Tuning a nanobody against a Brucella head decoration protein

The starting design is a 118-residue nanobody that sits with all three binding loops, the CDRs, against a patch made mostly of helices and loops on a Brucella head decoration protein.

Target sequence: MPELIMTPRDEAFLLTEANGFRSRDTITLKQSVSPYLPGSVVALVTGKYELATATNLDDGDEGLAGDLAIVARYTDAIAGDADAAAITGDAEVKDSELVLDGSIDIDDVVPLLAAKGIKVRGTV

Starting nanobody: QVQLQESGGGLVQAGGSLRLSCAASGTTVPIKYMGWYRQAPGKEREFVATISFFGRTEYADSVKGRFTISRDNAKNTVYLQMNSLKPEDTAVYYCAVREYFTPDYYYWGQGTQVTVSS

In silico complex, binder last:
């Protein structure tokens, strides 16, 4: 039997966003061994996004508002790179619904997301 | 705009120690790299040490084992502990920082003089 994976609902992390799709872009997610879950915090590495880690936040592509993004919907990139809708700015998100690599925690990403205009809020 | 305030330079005997500090202000953007460069009279500015936001360090071969870089992210401050100083370490030491999301732009301090007497 394949492993049962419980996934968050699409966009469950999202509290508010700017009008007119300004908070979203289509991004290319790098092929991965497992799907990208809604709320996955991803970093730009050599033109493609992958799960943000302490390593790729040190070594990845930098300098643009697009260096970090949040995957909006379940996205399967196991067979190869996949395009996905992502939050790239001008939004508020729920801290408990973000999906982070084990090398980083929410306190590491809060100031990085804030610099892009993505405000992280505590749960109520 | 990032403003850098260096301190801790001075005159010291060979074999002695100094601790340099550099405080960054004027930004809410996290600082990706903080580091130290130095320039001796008649020479080009050279890399000394750097530390990332997540604590990864790199050192010039000439200072490994003698210099230790550290940072305090809450204070936006980088430190350089310089031990076993040699006359060859005599230079103006410059603080340099690079913010996240701002490609190809470094902010530089005005420099602090370190003089190591033989």
């Amino acid at each position: 039997m394949p492993e049962l994976i419980m996934t968050p609902r699409d966009e469950a992390f999202l509290l508010t966003e700017a009008n007119g799709f300004r908070s979203r872009d289509t991004i290319t997610l790098k092929q991965s061994v497992s799907p990208y879950l809604p709320g996955s915090v991803v970093a730009l590495v050599t033109g493609k996004y992958e799960l943000a880690t302490a390593t790729n936040l040190d070594d990845g592509d930098e300098g643009l508002a697009g260096d970090l993004a949040i995957v909006a919907r379940y996205t399967d990139a196991i067979a190869g790179d996949a395009d996905a809708a992502a939050i790239t700015g001008d939004a508020e998100v729920k801290d408990s619904e973000l999906v982070l690599d084990g090398s980083i925690d929410i306190d590491d990403v809060v100031p990085l997301l804030a610099a892009k205009g993505i405000k992280v809020r505590g749960t109520v | 705009q990032v403003q850098l305030q260096e301190s801790g330079g001075g005159l010291v005997q060979a074999g002695g120690s100094l601790r340099l500090s550099c405080a960054a202000s004027g930004t809410t953007v996290p600082i990706k790299y903080m580091g130290w460069y130095r320039q001796a009279p008649g020479k080009e500015r050279e890399f000394v040490a750097t530390i990332s936001f997540f604590g990864r360090t790199e050192y010039a071969d000439s200072v490994k084992g003698r210099f230790t870089i550290s940072r305090d992210n809450a204070k936006n401050t980088v430190y350089l502990q310089m031990n076993s100083l040699k006359p060859e370490d005599t230079a103006v030491y410059y603080c340099a920082v690079r913010e996240y999301f701002t490609p190809d732009y470094y902010y530089w301090g005005q420099g602090t003089q370190v003089t190591v007497s033989s």

Numbering runs sequentially along each chain, not by an antibody scheme. The binder's CDR1 and CDR2 gather around target D58, while CDR3 lays two aromatic rings near target L112. Every structure and binding effect here, however plausible, is computed rather than measured. Each variant is built on the best design so far, called the template.

What does V29→I do in CDR1, where the valine only grazes target A115? Predicted binding is about the same, so the template stays. The isoleucine finds no steady contact, suggesting that this position lies at the fringe of the interface.

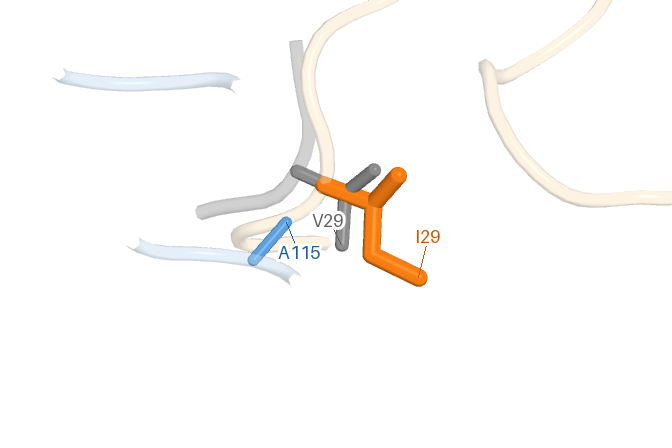
Binder V29→I beside target A115, with the old side chain gray, the new one orange and the target blue. Dashes in these pictures mark polar contacts in a single prediction; the discussion ignores those that don't recur across predictions.

What about S52→A in CDR2, where the serine hydrogen-bonds to target D58? The modelled interaction gets much stronger, and this variant becomes the template. Alanine rests against D58, the backbones of binder F54 and G55 gain hydrogen bonds to that aspartate, and F54 reaches target L112. Removing the hydroxyl probably lets D58 settle against the loop's backbone.

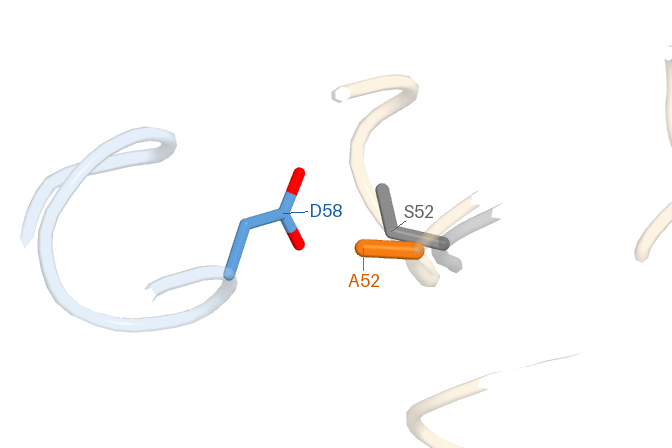
Binder S52→A next to target D58.

What happens when the reversal A52→S is paired with F101→Y in CDR3? The alanine touches target D58, and the phenylalanine lies against target G66, D67, A115 and K116. The pair underperforms in silico and is dropped. Tyrosine adds a hydrogen bond to the target L112 backbone and serine regains its bond to D58, but binder F54 and G55 lose theirs. That loss may outweigh anything the tyrosine offers.

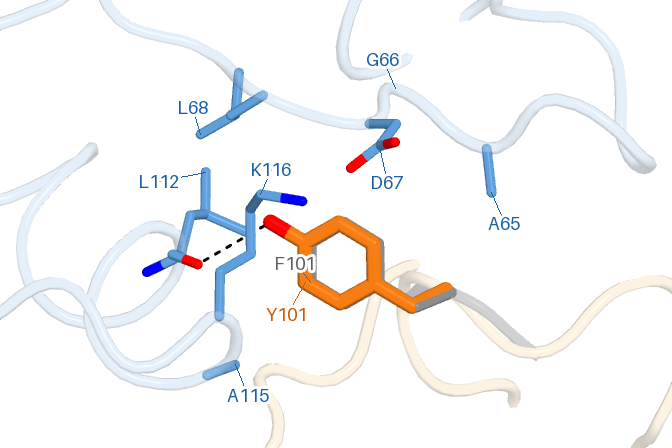
Binder F101→Y among target G66, D67, L112, A115 and K116.

And if F101→Y comes with F53→Y, at a CDR2 position whose backbone bonds to target D58? This is a better predicted binder, and both changes enter the template. Y53 keeps that bond, Y101 contacts target L112 and bonds to its backbone, and binder R56 gains a bond to the D58 backbone. The added bonds plausibly help, though neither change can be credited alone.

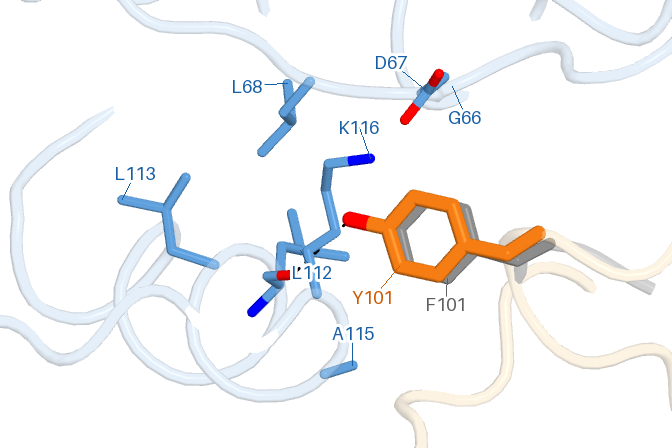
Binder F101→Y with target D67, L112, A115 and K116 nearby.

How does K32→L fare, given that this CDR1 lysine leans on target D58 and hydrogen-bonds to the backbone of target G60? The variant is predicted to bind more tightly and takes over as the template. Leucine keeps the D58 contact and gives up the bond, so the contacts do not explain the gain. Perhaps leucine is less costly to shield from water than a charged lysine.

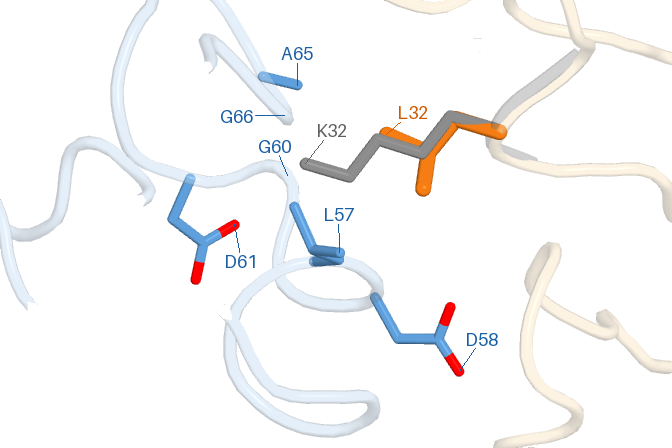
Binder K32→L near target L57, D58 and G60.

What comes of Y33→L next door, where the tyrosine touches target G60 and bonds to the backbones of target D58 and G60? The change is predicted to be harmful and is left behind. Leucine makes no lasting contact, probably because it lacks the ring's reach.

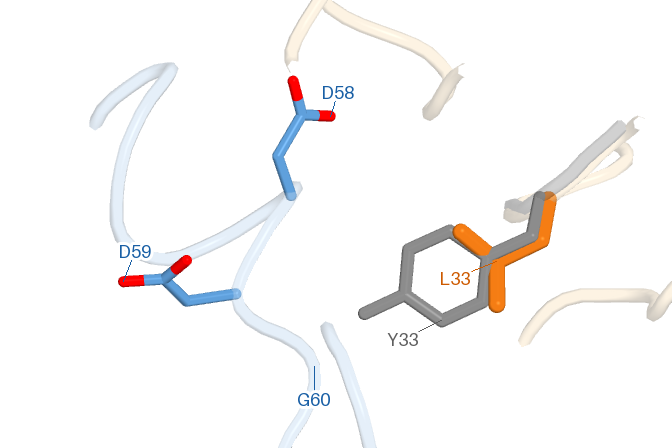
Binder Y33→L facing target D58, D59 and G60.

How does the interface respond to F54→Y? This CDR2 phenylalanine nestles among target A54, L57, D58, I104, D108 and L112, with its backbone bonded to D58. The modelled interaction gets much weaker, so the phenylalanine stays. No reliable pose emerges, leaving the new contacts unknown, but a largely greasy pocket may have neither room nor a partner for a hydroxyl.

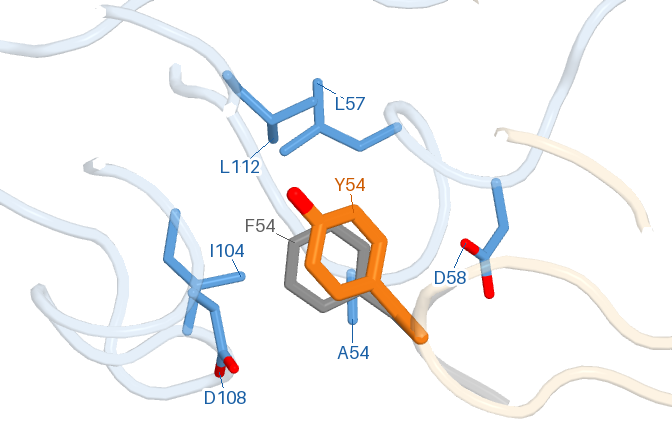
Binder F54→Y, laid onto the template's pose, among target A54, L57, D58, I104, D108 and L112.

What about P30→T in CDR1, where proline rests on target P111 and L112? The result is a poorer predicted binder, and proline is retained. Threonine only skims those residues, binder Y53 and F54 lose contact with L112, and Y53 loses its bond to the target D108 backbone. Proline's rigid ring may help seat this whole corner of the interface.

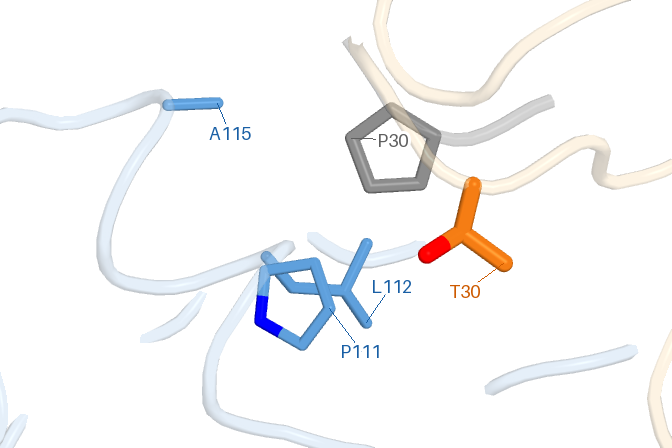
Binder P30→T beside target P111, L112 and A115.

What does Y101→D do? The tyrosine lies against target G66, D67, A115 and K116, bonds to the target L112 backbone, and pairs backbone to backbone with target A65. The variant is predicted to bind far more weakly and is set aside. Aspartate merely brushes target L64. It is probably too short to cover the ring's patch, and target D67 may repel it.

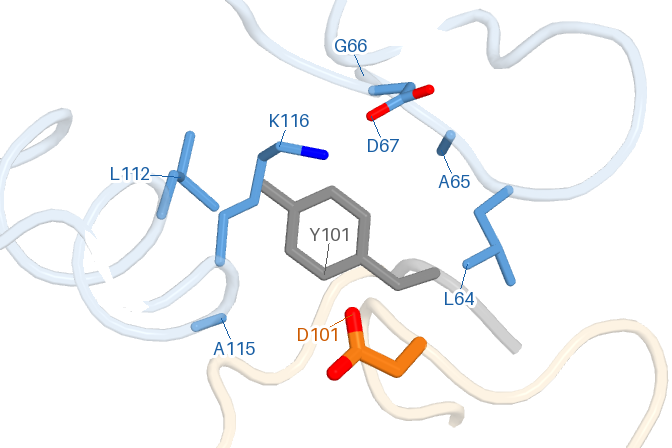
Binder Y101→D with target L64, A65, D67, L112, A115 and K116.

How do A52→R and G55→Y work together in CDR2, where alanine touches target D58 and the glycine backbone bonds to it? They underperform the template in silico, and neither is kept. Arginine bonds to the D58 backbone and forms a salt bridge with target E62, but Y55 hardly meets D58, and binder Y33 and R56 lose their bonds to its backbone. Bulk at either position could be disturbing the fit.

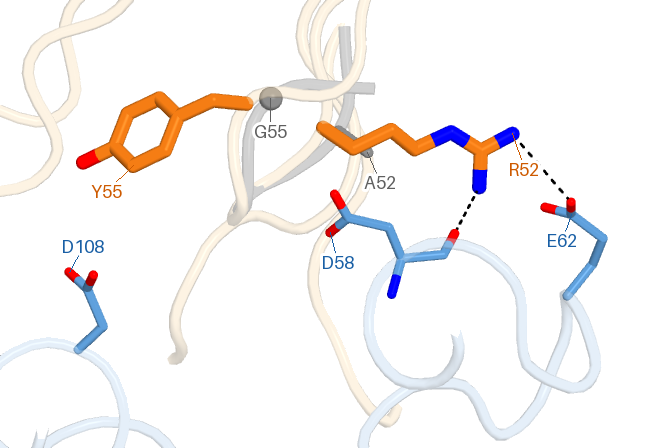
Binder A52→R and G55→Y near target D58, E62 and D108.

What follows from Y33→F, which takes the hydroxyl off the tyrosine that bonds to the target D58 and G60 backbones? The change is predicted to be harmless but no real gain, so the template stands. Phenylalanine loses both bonds and only grazes D58. Since leucine fares worse here, the ring may matter more than the bonds, though the contacts do not show why.

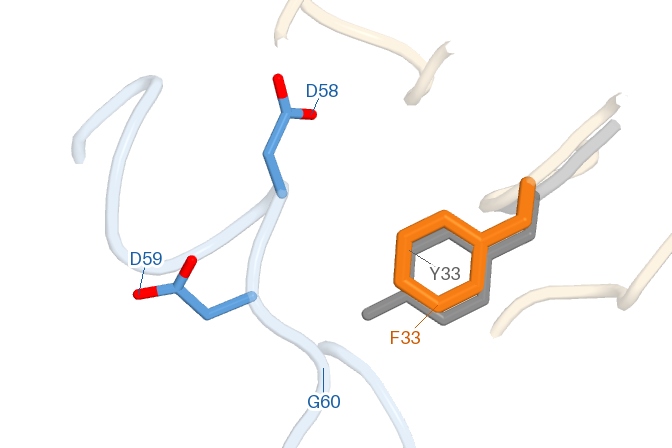
Binder Y33→F facing target D58, D59 and G60.

And Y100→N in CDR3, where tyrosine bonds to the target L57 backbone and presses on target A65 and L112? This is a much poorer predicted binder and goes no further. Asparagine just skims target residues E62 to A65, and the pose shifts: binder L32 trades target D58 for L64, while binder Y101 leaves target G66 and D67. The large ring likely helps fix the nanobody's orientation.

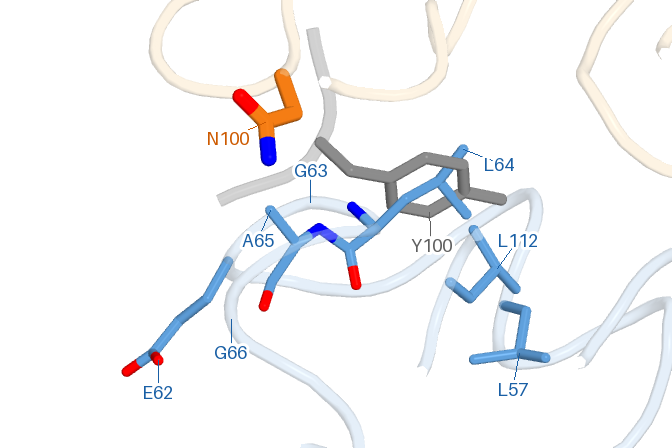
Binder Y100→N with target L57, E62 to G66, and L112.

What is the effect of Y53→L? The tyrosine lies against target D108 and L112, bonds to the D108 backbone, and holds target D58 through its own backbone. Predicted binding weakens sharply, and the template is unchanged. Leucine preserves the D58 bond and the L112 contact but loses D108, which suggests that reaching this residue matters.

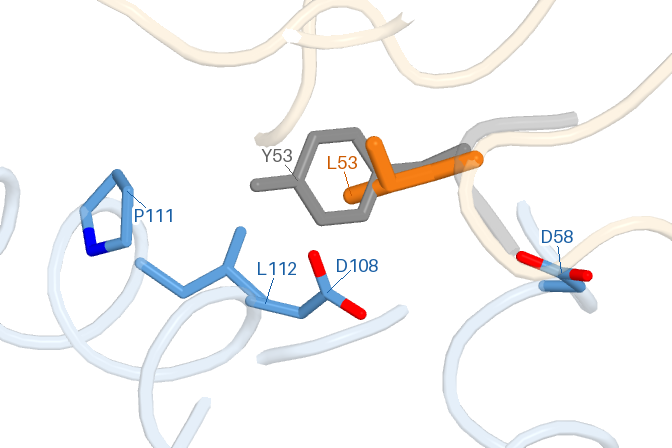
Binder Y53→L among target D58, D108, P111 and L112.

What if A52→E and G55→K put charges at two small positions that contact target D58? The modelled interaction gets weaker, and the pair is discarded. Glutamate sits close to the like charges of target D58 and D59, lysine scarcely reaches D58, and binder Y33 and R56 each lose a bond to it. Repulsion and the loss of a flexible glycine could both contribute.

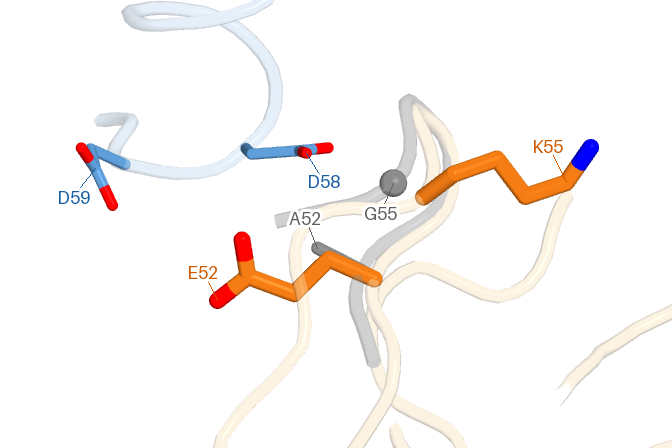
Binder A52→E and G55→K beside target D58 and D59.

How does A52→R fare alongside V29→I, replacing the alanine against target D58 and the valine at the edge of target A115? The combination is predicted to be harmful and is not adopted. Isoleucine now rests on A115 and arginine forms a salt bridge with target D61, but binder Y33 and R56 again lose their bonds to the D58 backbone. Because V29→I alone is neutral in the starting design, arginine is the likelier cause.

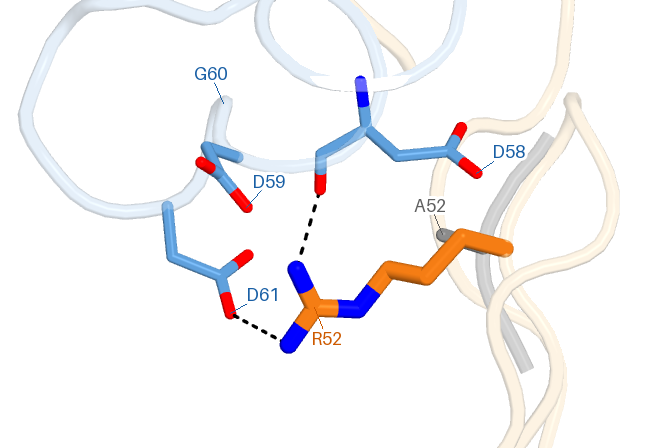
Binder A52→R next to target D58, D59, G60 and D61.

What about Y53→Q with P103→S? The tyrosine engages target D58, D108 and L112, while the CDR3 proline only brushes target G63. This variant is predicted to bind more weakly, so the template holds. Serine remains just as peripheral, glutamine keeps only the backbone bond to D58, and binder F54 slips off L112. Losing the ring is the probable cause, in line with Y53→L.

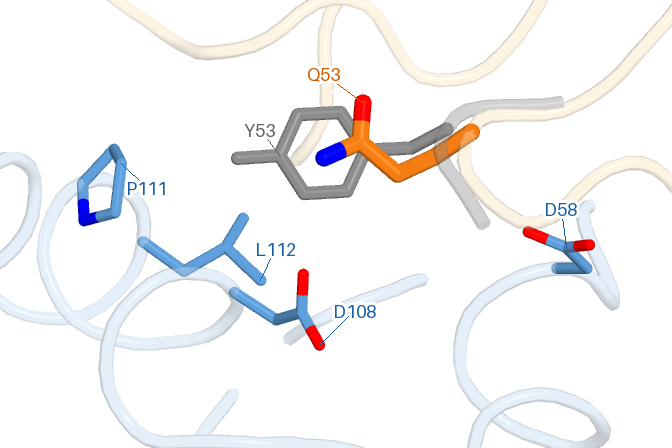
Binder Y53→Q among target D58, D108, P111 and L112.

The best design overall carries K32→L, S52→A, F53→Y and F101→Y. It far outperforms the starting design in silico, and its interface is predicted with moderate confidence.

Final nanobody: QVQLQESGGGLVQAGGSLRLSCAASGTTVPILYMGWYRQAPGKEREFVATIAYFGRTEYADSVKGRFTISRDNAKNTVYLQMNSLKPEDTAVYYCAVREYYTPDYYYWGQGTQVTVSS

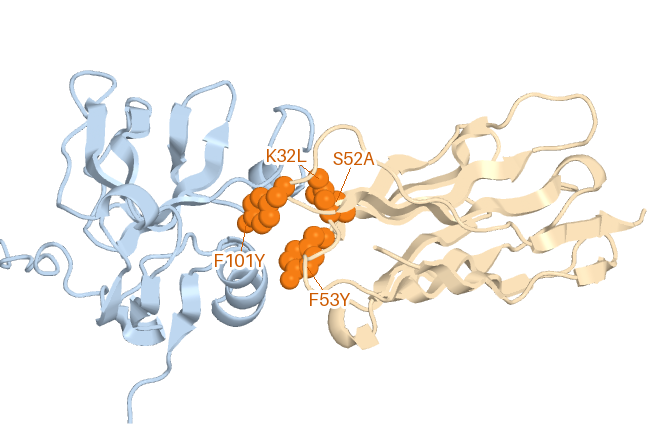
The final complex, with the target pale blue, the binder pale orange and the side chains that differ from the start as orange spheres.

Against this target, the predictions favor a binder that cradles target D58 with its CDR2 backbone, with a small alanine at 52 and glycine retained at 55. Variants with bulk or charge at these positions fare worse, even when they add a salt bridge. Nearby in CDR1, leucine is preferred to lysine at 32, and position 33 wants an aromatic ring, with or without a hydroxyl.

The rest of the modelled grip comes from binder rings around target L112: proline at 30, phenylalanine in the greasy pocket at 54, and tyrosines at 53, 100 and 101 that combine packing with hydrogen bonds to the target's backbone. Above all, the predictions argue against adding a hydroxyl at 54 or trading those tyrosines for smaller, nonaromatic side chains.